The target is adenylate cyclase from Dethiosulfovibrio, possibly a single domain of it.

Target sequence: MGTEIERKYLCKVVGTPRGDRRRIDQRYLLASKSLEVRLRSVVESCFFTVKTGGGMVRGEWESPIPSWLFRLVGCFAPWRIEKTRYLAGSWEVDIYPDLPGLAVAEVELPNESSPVPPLPGWLDLVEEITWDPRWKNKKLAKDGFPKRRNDG

Starting binder sequence: SFFDDMDPDEKVRLSIAILVEYALRNGNAGSLPALLALFDDRDEYRYFRRLYRRIRRRLRRRRRR

Backbone model:
Amino acid sequence: MGTEIERKYLCKVVGTPRGDRRRIDQRYLLASKSLEVRLRSVVESCFFTVKTGGGMVRGEWESPIPSWLFRLVGCFAPWRIEKTRYLAGSWEVDIYPDLPGLAVAEVELPNESSPVPPLPGWLDLVEEITWDPRWKNKKLAKDGFPKRRNDG
Amino acid sequence: SFFDDMDPDEKVRLSIAILVEYALRNGNAGSLPALLALFDDRDEYRYFRRLYRRIRRRLRRRRRR
Repeated sequence: MGTEIERKYLCKVVGTPRGDRRRIDQRYLLASKSLEVRLRSVVESCFFTVKTGGGMVRGEWESPIPSWLFRLVGCFAPWRIEKTRYLAGSWEVDIYPDLPGLAVAEVELPNESSPVPPLPGWLDLVEEITWDPRWKNKKLAKDGFPKRRNDG
Repeated sequence: SFFDDMDPDEKVRLSIAILVEYALRNGNAGSLPALLALFDDRDEYRYFRRLYRRIRRRLRRRRRR
């Protein structure tokens, strides 16, 4: 069972990323508020995940799948998000090819009152995005990265 | 190939049918009723299931070497 509280921060990459590195490829077959059907490749391991509900009753099921199955069905998924995840102390830091110069840093804490550890030294804080639904990976896959209004 | 004639929604439904069959074979049935409701009828699901078995046999021959 994972931690119950996740804090999430948009950061600027100001140095060389460090930590255990893994590539993650997520493909979404369905990505609605009430039903998510997702495939995920993490290095050499592949997974099939189904999430249902959104209220008090939520279902989440995950099964390992062989890489041939990921390859077979993953190419038919309408939405995709790729990232490189660095494990840096307590932090999971995701760098996305389509979001150059920026990273999303996540940390799992025992409760809401827990102190947030210092960010890795190669990151500068931009803003907290913990409660911003636009930064959920399924939304990123469907809608792309949130933009500030500026030159495109 | 067979996939060239399928539209994107059919490909998603085929993918889900394949994943459902794999989950059943491995005892992971928790969300399967919700996923099966995506098919118009049981004949459609059985069609994709049959297709998956054909694909799986082809892939099994490759994995032997």

All structures and binding outcomes here are computed, not measured.

How does the binder edit Leu19Phe affect binding to the target?

Prediction: Unfavourably; binding is expected to suffer. Leu19, in the binder's first helix, sits among target Leu39, Phe48, Leu69 and Val73. With Phe there, the candidate has no reliable pose, perhaps because a rigid ring fits this hydrophobic pocket poorly. The start remains the parent sequence, the design on which edits are made.

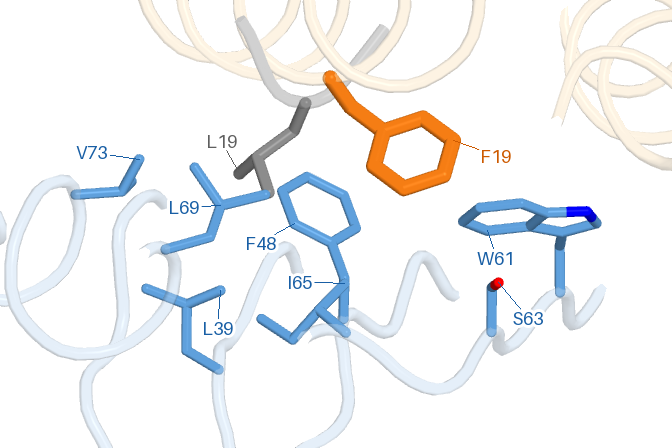
Leu19Phe near target Leu39, Phe48, Leu69 and Val73, with the old side chain gray, the new one orange and target residues blue. Only one of the repeated predictions is pictured each time, with dashes for its possible hydrogen bonds; some don't hold up in repeat predictions, and the text doesn't count them.

Is Ile16Glu+Leu19Trp+Tyr22Phe a gain, a loss or neutral for binding?

Prediction: A loss. These first-helix positions originally meet hydrophobic target residues, including Leu30, Phe48 and Leu69. The candidate docks differently: Glu16 and Trp19 have no lasting partners, and Phe22 moves to target Leu35. Added charge and bulk may both spoil the original fit.

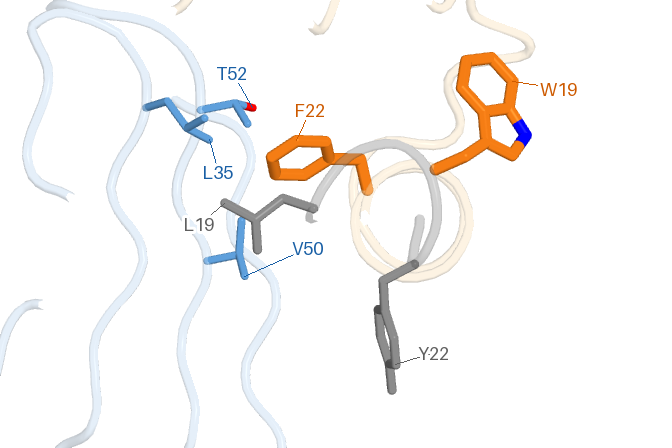
Leu19Trp and Tyr22Phe with target Leu35, Val50 and Thr52, the old binder overlaid on the new pose.

Is Lys11Glu+Tyr22Met+Asn28Arg worth synthesizing for tighter binding?

Prediction: No, it probably binds far worse. In the parent sequence, Lys11 rests on target Phe76, Tyr22 covers target Ile65, Pro66 and Leu69, and loop residue Asn28 hydrogen-bonds to target Ser63. The candidate alters all three and cannot be placed with confidence, so no single edit takes the blame.

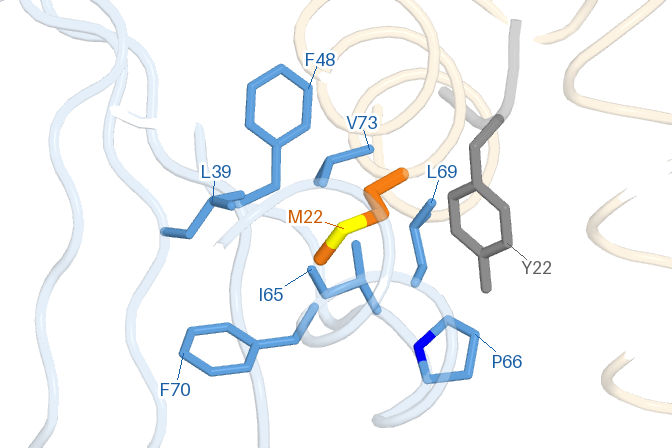
Tyr22Met overlaid on the parent pose, near target Ile65, Pro66 and Leu69.

Can Lys11Glu+Tyr22Arg+Asn28Arg out-bind the parent sequence?

Prediction: No, it falls far short. This candidate differs from the previous one only at binder position 22, where a charge replaces the ring that faces target Ile65 and Leu69. Neither docks convincingly, which could reflect the missing ring, the two shared edits, or both.

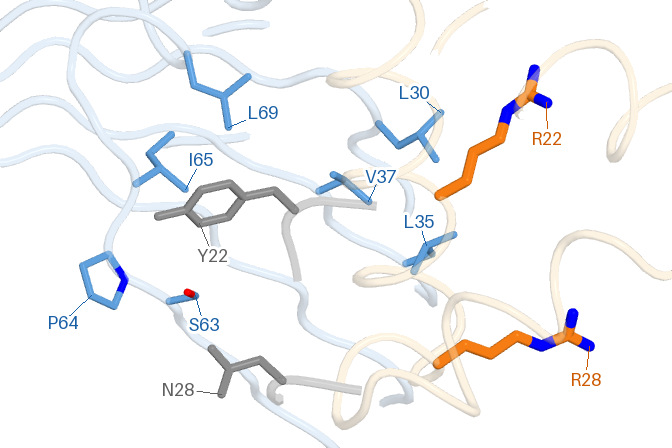
Tyr22Arg and Asn28Arg overlaid on the parent pose, with target Ser63, Pro64, Ile65 and Leu69.

Is binding impaired by Ile16Arg+Leu19Pro+Tyr22Phe?

Prediction: Yes, severely. No dependable complex emerges. Proline lacks the backbone NH that a helix needs, so it may distort the first helix just where Leu19 enters the target's pocket. Arg16 also brings charge to a position that lies against target Leu30.

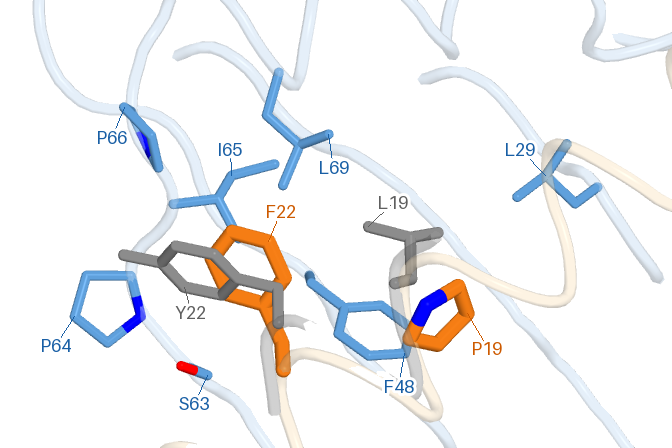
Leu19Pro and Tyr22Phe overlaid on the parent pose, near target Phe48, Ile65 and Leu69.

What effect does Ser15Ala+Ile16Arg+Leu35Gly have on binding?

Prediction: A very unfavourable one. Binder Ser15 and Ile16 normally lie against target Leu29, Val73 and Leu30, while binder Leu35, in the second helix, meets target Leu35 and Val50. The candidate's placement is uncertain. Glycine removes a hydrophobic side chain and may loosen that helix, though Arg16 could also be responsible.

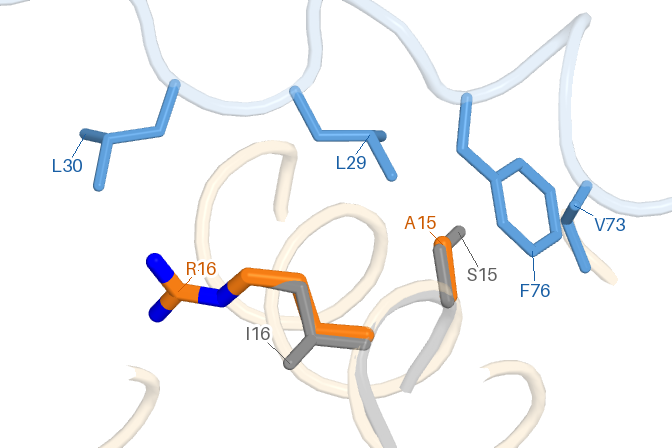
Ser15Ala and Ile16Arg beside target Leu29, Leu30, Val73 and Phe76.

Does Val12Ala+Ser15Asn+Ile18Met count as a gain, a loss or neutral?

Prediction: A large loss. The original residues form a strip along the first helix that faces target Leu29, Val73 and Pro78, and the candidate finds no convincing pose. Ala offers less hydrophobic surface, Asn is a larger polar group and Met is more flexible, any of which might disturb the fit.

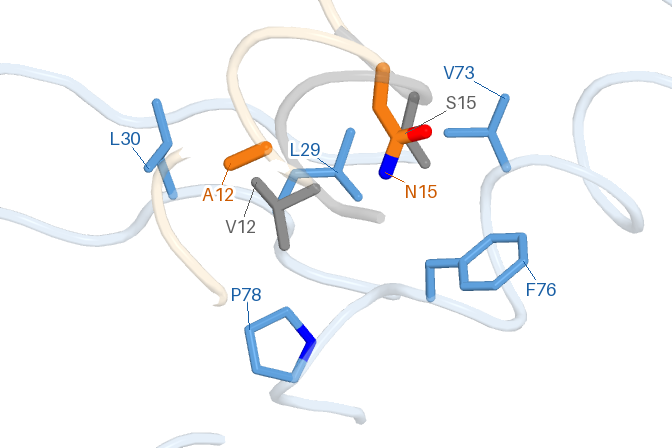
Val12Ala and Ser15Asn beside target Leu29, Val73 and Pro78.

If the goal is tighter binding, is Lys11Val+Leu38Phe+Arg63Leu worth making?

Prediction: No, it probably binds worse. Binder Lys11 and Leu38 contact target Phe76 and Leu30 respectively, while binder Arg63, in the third helix, only grazes target Trp68. The candidate cannot be reliably positioned, suggesting that hydrophobic replacements are not enough without a matching shape.

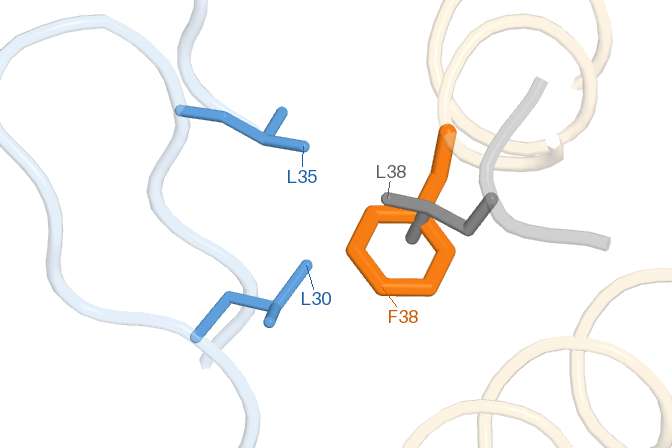
Leu38Phe near target Leu30 and Leu35.

Can Asp40Glu bind more tightly than the parent sequence?

Prediction: Yes, it can. Neither residue at this binder loop position holds a stable contact with the target, so local contacts do not explain the result. Elsewhere, binder Ile16 trades target Leu30 for Val37, and binder Ile18 and Tyr22 gain target Leu72 and Phe48, while some other packing is lost. Asp40Glu joins the parent sequence.

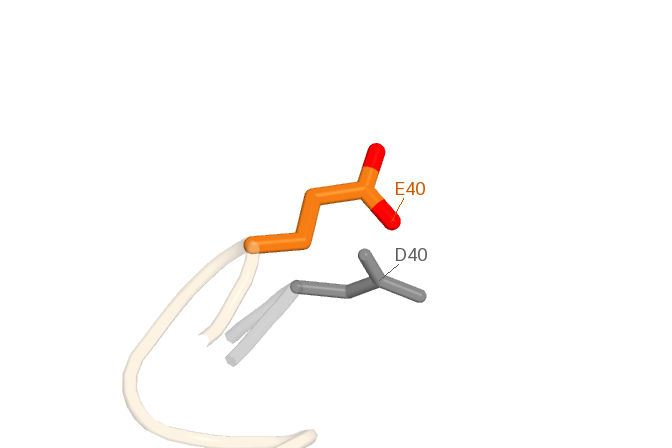
Asp40Glu, with no target residue close enough to draw.

Does Val12Ile+Leu19Val+Gly30Ser impair binding?

Prediction: Yes, it is impaired. The pose shifts: Ile12 exchanges target Pro78 for Leu29, Val19 keeps target Phe48 and adds Trp61, and loop residue Ser30 has no steady partner. Contacts grow around target Trp61, but binder Ile18 loses target Leu72 and Val73. The shorter Val19 may seat the helix less well.

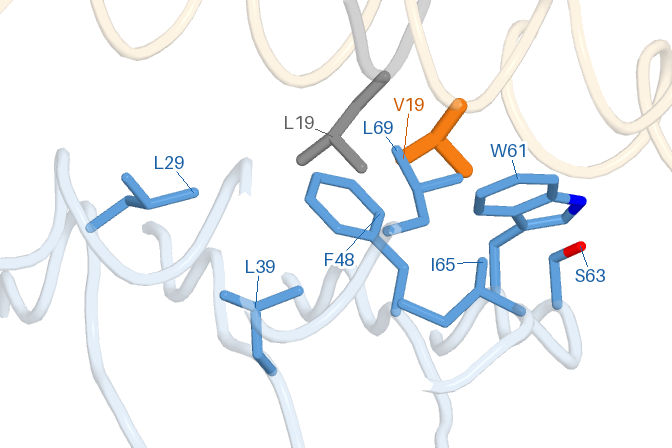
Leu19Val among target Leu39, Phe48, Trp61 and Leu69.

How does binding respond to Ile18Thr+Leu19Ala+Tyr22Phe?

Prediction: It suffers greatly. Binder Ile18 and Leu19 cover target Leu72, Val73 and Phe48, and Tyr22 hydrogen-bonds to the backbone of target Pro64. The edits reduce hydrophobic surface and remove the tyrosine hydroxyl, which may together explain why no trustworthy pose remains.

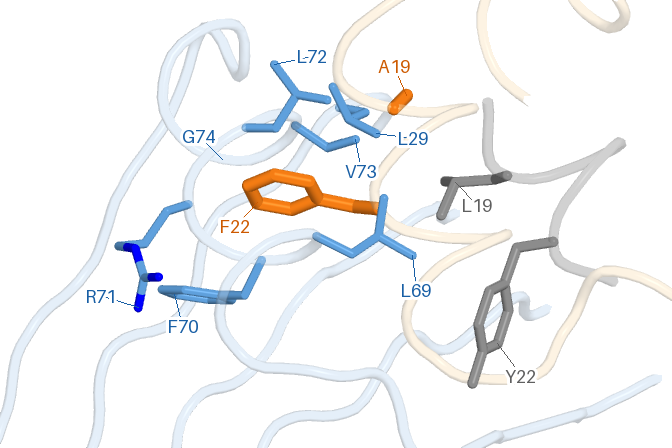
Leu19Ala and Tyr22Phe overlaid on the parent pose, with target Leu69, Leu72 and Val73.

Is Tyr22Trp+Leu35Met+Phe39Ile a gain, a loss or neutral?

Prediction: A gain. In a shifted pose, Trp22 lies against target Pro66, Trp68 and Leu69, giving up the tyrosine's hydrogen bond. Met35 reaches across target Val50, Thr52 and Gly59 to Trp61, and Ile39 meets target Leu35, where Phe had no steady contact. A broader ring and a flexible chain plausibly cover these surfaces better, though their contributions cannot be separated. All three edits are carried forward.

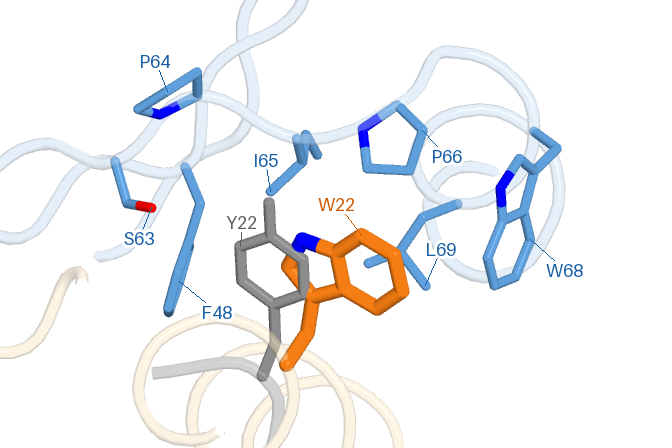
Tyr22Trp beside target Pro66, Trp68 and Leu69.

Would Ile18Leu+Asn28His+Leu32Phe be worth synthesizing as a tighter binder?

Prediction: Yes, likely worth it. His28 keeps a backbone hydrogen bond to target Trp61 and trades the hydrogen bond to target Ser63 for packing against Ser63 and Pro64. Phe32 stays on target Trp61, now ring against ring, while Leu18 makes only light contact. Binder Ser31 also gains a hydrogen bond to the backbone of target Glu60, so a closer fit along this strand may be the benefit. All three edits enter the parent sequence.

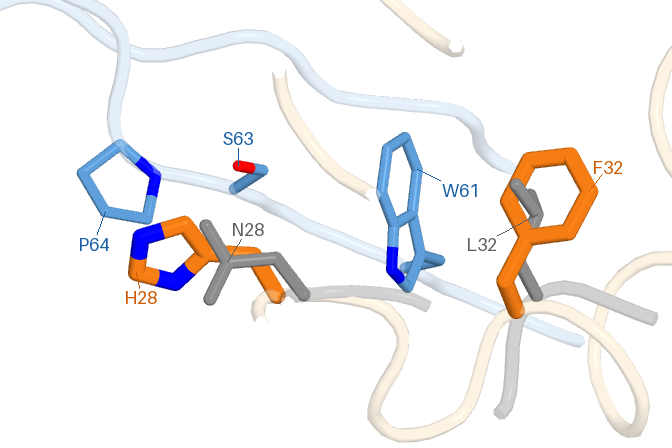
Asn28His and Leu32Phe beside target Trp61, Ser63 and Pro64.

Can Leu18Phe+Ala23Val+Asp41Asn out-bind the parent sequence?

Prediction: No, it falls short. Phe18 settles on target Leu69 and Leu72, Val23 adds target Ser63, and position 41 still only brushes target Ser34. However, binder Val12, Ser15 and Leu19 lose target Leu30, Leu29 and Ile65 respectively. Extra bulk may lever the first helix away from its other partners.

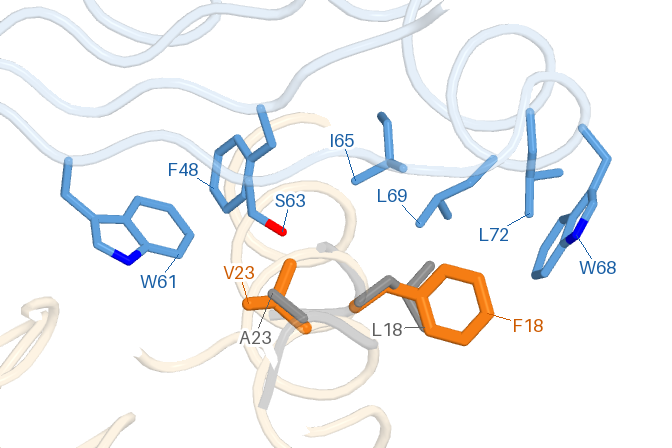
Leu18Phe and Ala23Val near target Trp61, Ser63, Leu69 and Leu72.

Is binding impaired by Ser15Gly+Leu38Asn+Tyr47Phe?

Prediction: No, it is roughly preserved. Gly15 and Asn38 only skim the target, whereas Ser15 packs against target Leu29 and Val73, and Leu38 against target Val57 and Gly59. Binder position 47 has no steady partner either way. The thinner contacts do not explain the tie, and the parent sequence is kept.

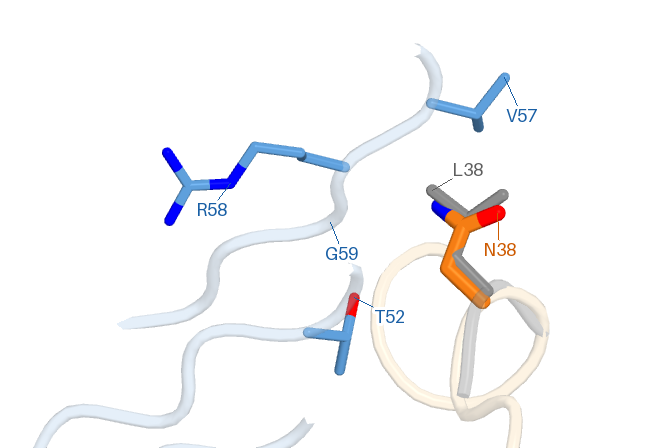
Leu38Asn near target Thr52, Val57, Arg58 and Gly59.

What does Leu19Ile+Trp22Ala+Phe32Met do to binding?

Prediction: Binding suffers badly. The candidate has no credible docked position. It loses the binder rings that meet target Trp68 and Trp61, and changes the branching of the side chain in the pocket around target Phe48. Lost aromatic surface is a plausible cause, but it is not isolated.

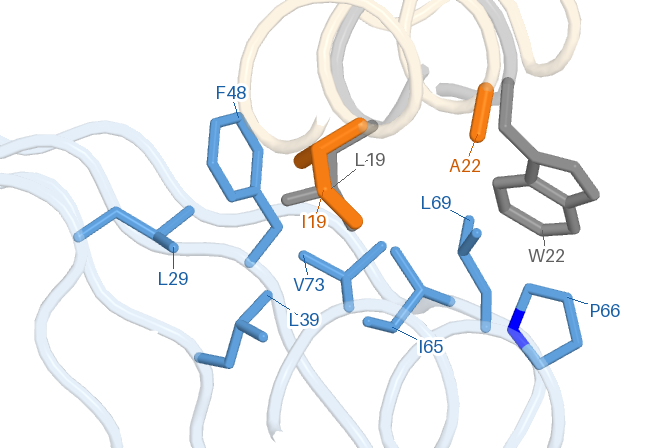
Leu19Ile and Trp22Ala near target Phe48, Ile65, Pro66 and Leu69.

Should Leu19Ala+Trp22Met+Glu40Ile be labelled a gain, a loss or neutral?

Prediction: A large loss. Binder Leu19 and Trp22 share target Ile65 and Leu69, and in this parent sequence Glu40 hydrogen-bonds to the backbone of target Gly55. Shrinking both hydrophobic residues while removing the carboxylate probably leaves too little to hold a defined pose.

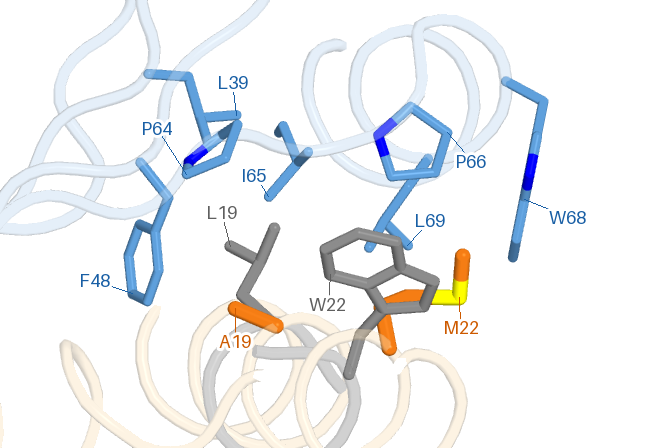
Leu19Ala and Trp22Met overlaid on the parent pose, near target Phe48, Ile65, Trp68 and Leu69.

Is Gly30Glu worth making for tighter binding?

Prediction: No, it probably binds worse. Neither residue steadily touches the target, but neighbouring binder His28 and Ala29 lose their backbone hydrogen bonds to target Trp61, even as other contacts form with target Trp61 and Ser63. Glycine may allow a loop shape that other residues resist, which also fits the earlier candidate containing Gly30Ser.

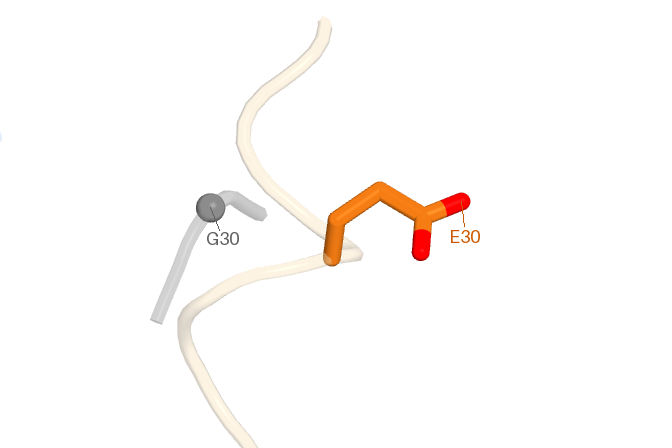
Gly30Glu with the old binder overlaid on the new pose and no target residue near enough to draw.

The best design overall carries Ile18Leu+Tyr22Trp+Asn28His+Leu32Phe+Leu35Met+Phe39Ile+Asp40Glu. It is predicted to bind far better than the start, and its interface is modelled with confidence.

Final binder sequence: SFFDDMDPDEKVRLSIALLVEWALRNGHAGSFPAMLALIEDRDEYRYFRRLYRRIRRRLRRRRRR

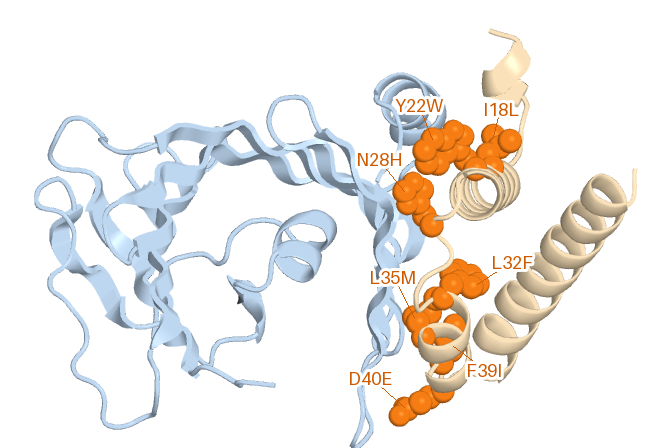
The final complex, with the target pale blue, the binder pale orange and side chains that differ from the start as orange spheres.

Against this target, the predictions favor a closely fitted, largely hydrophobic face on the binder's first helix. Leu19 sits at its centre, among target Leu39, Phe48, Ile65, Leu69 and Val73. Binder Val12 and Ile16 supply aliphatic packing against target Leu29 and Leu30, and a large aromatic residue, Trp22, covers target Pro66 and Trp68.

They also favor a second contact area around target Trp61, with backbone hydrogen bonds from binder positions 28 and 29, glycine at 30, an aromatic ring at 32 and a flexible hydrophobic chain at 35. Glu is preferred to Asp at binder position 40. That is the only improvement traced to a single edit, as the others are supported only in groups.

The predictions argue against replacing binder Leu19 or Gly30, each of which costs modelled binding when changed alone. With less certainty, because the edits come in combinations, they also disfavor charge at binder position 16, loss of the ring at 22, and added bulk at 18 and 23.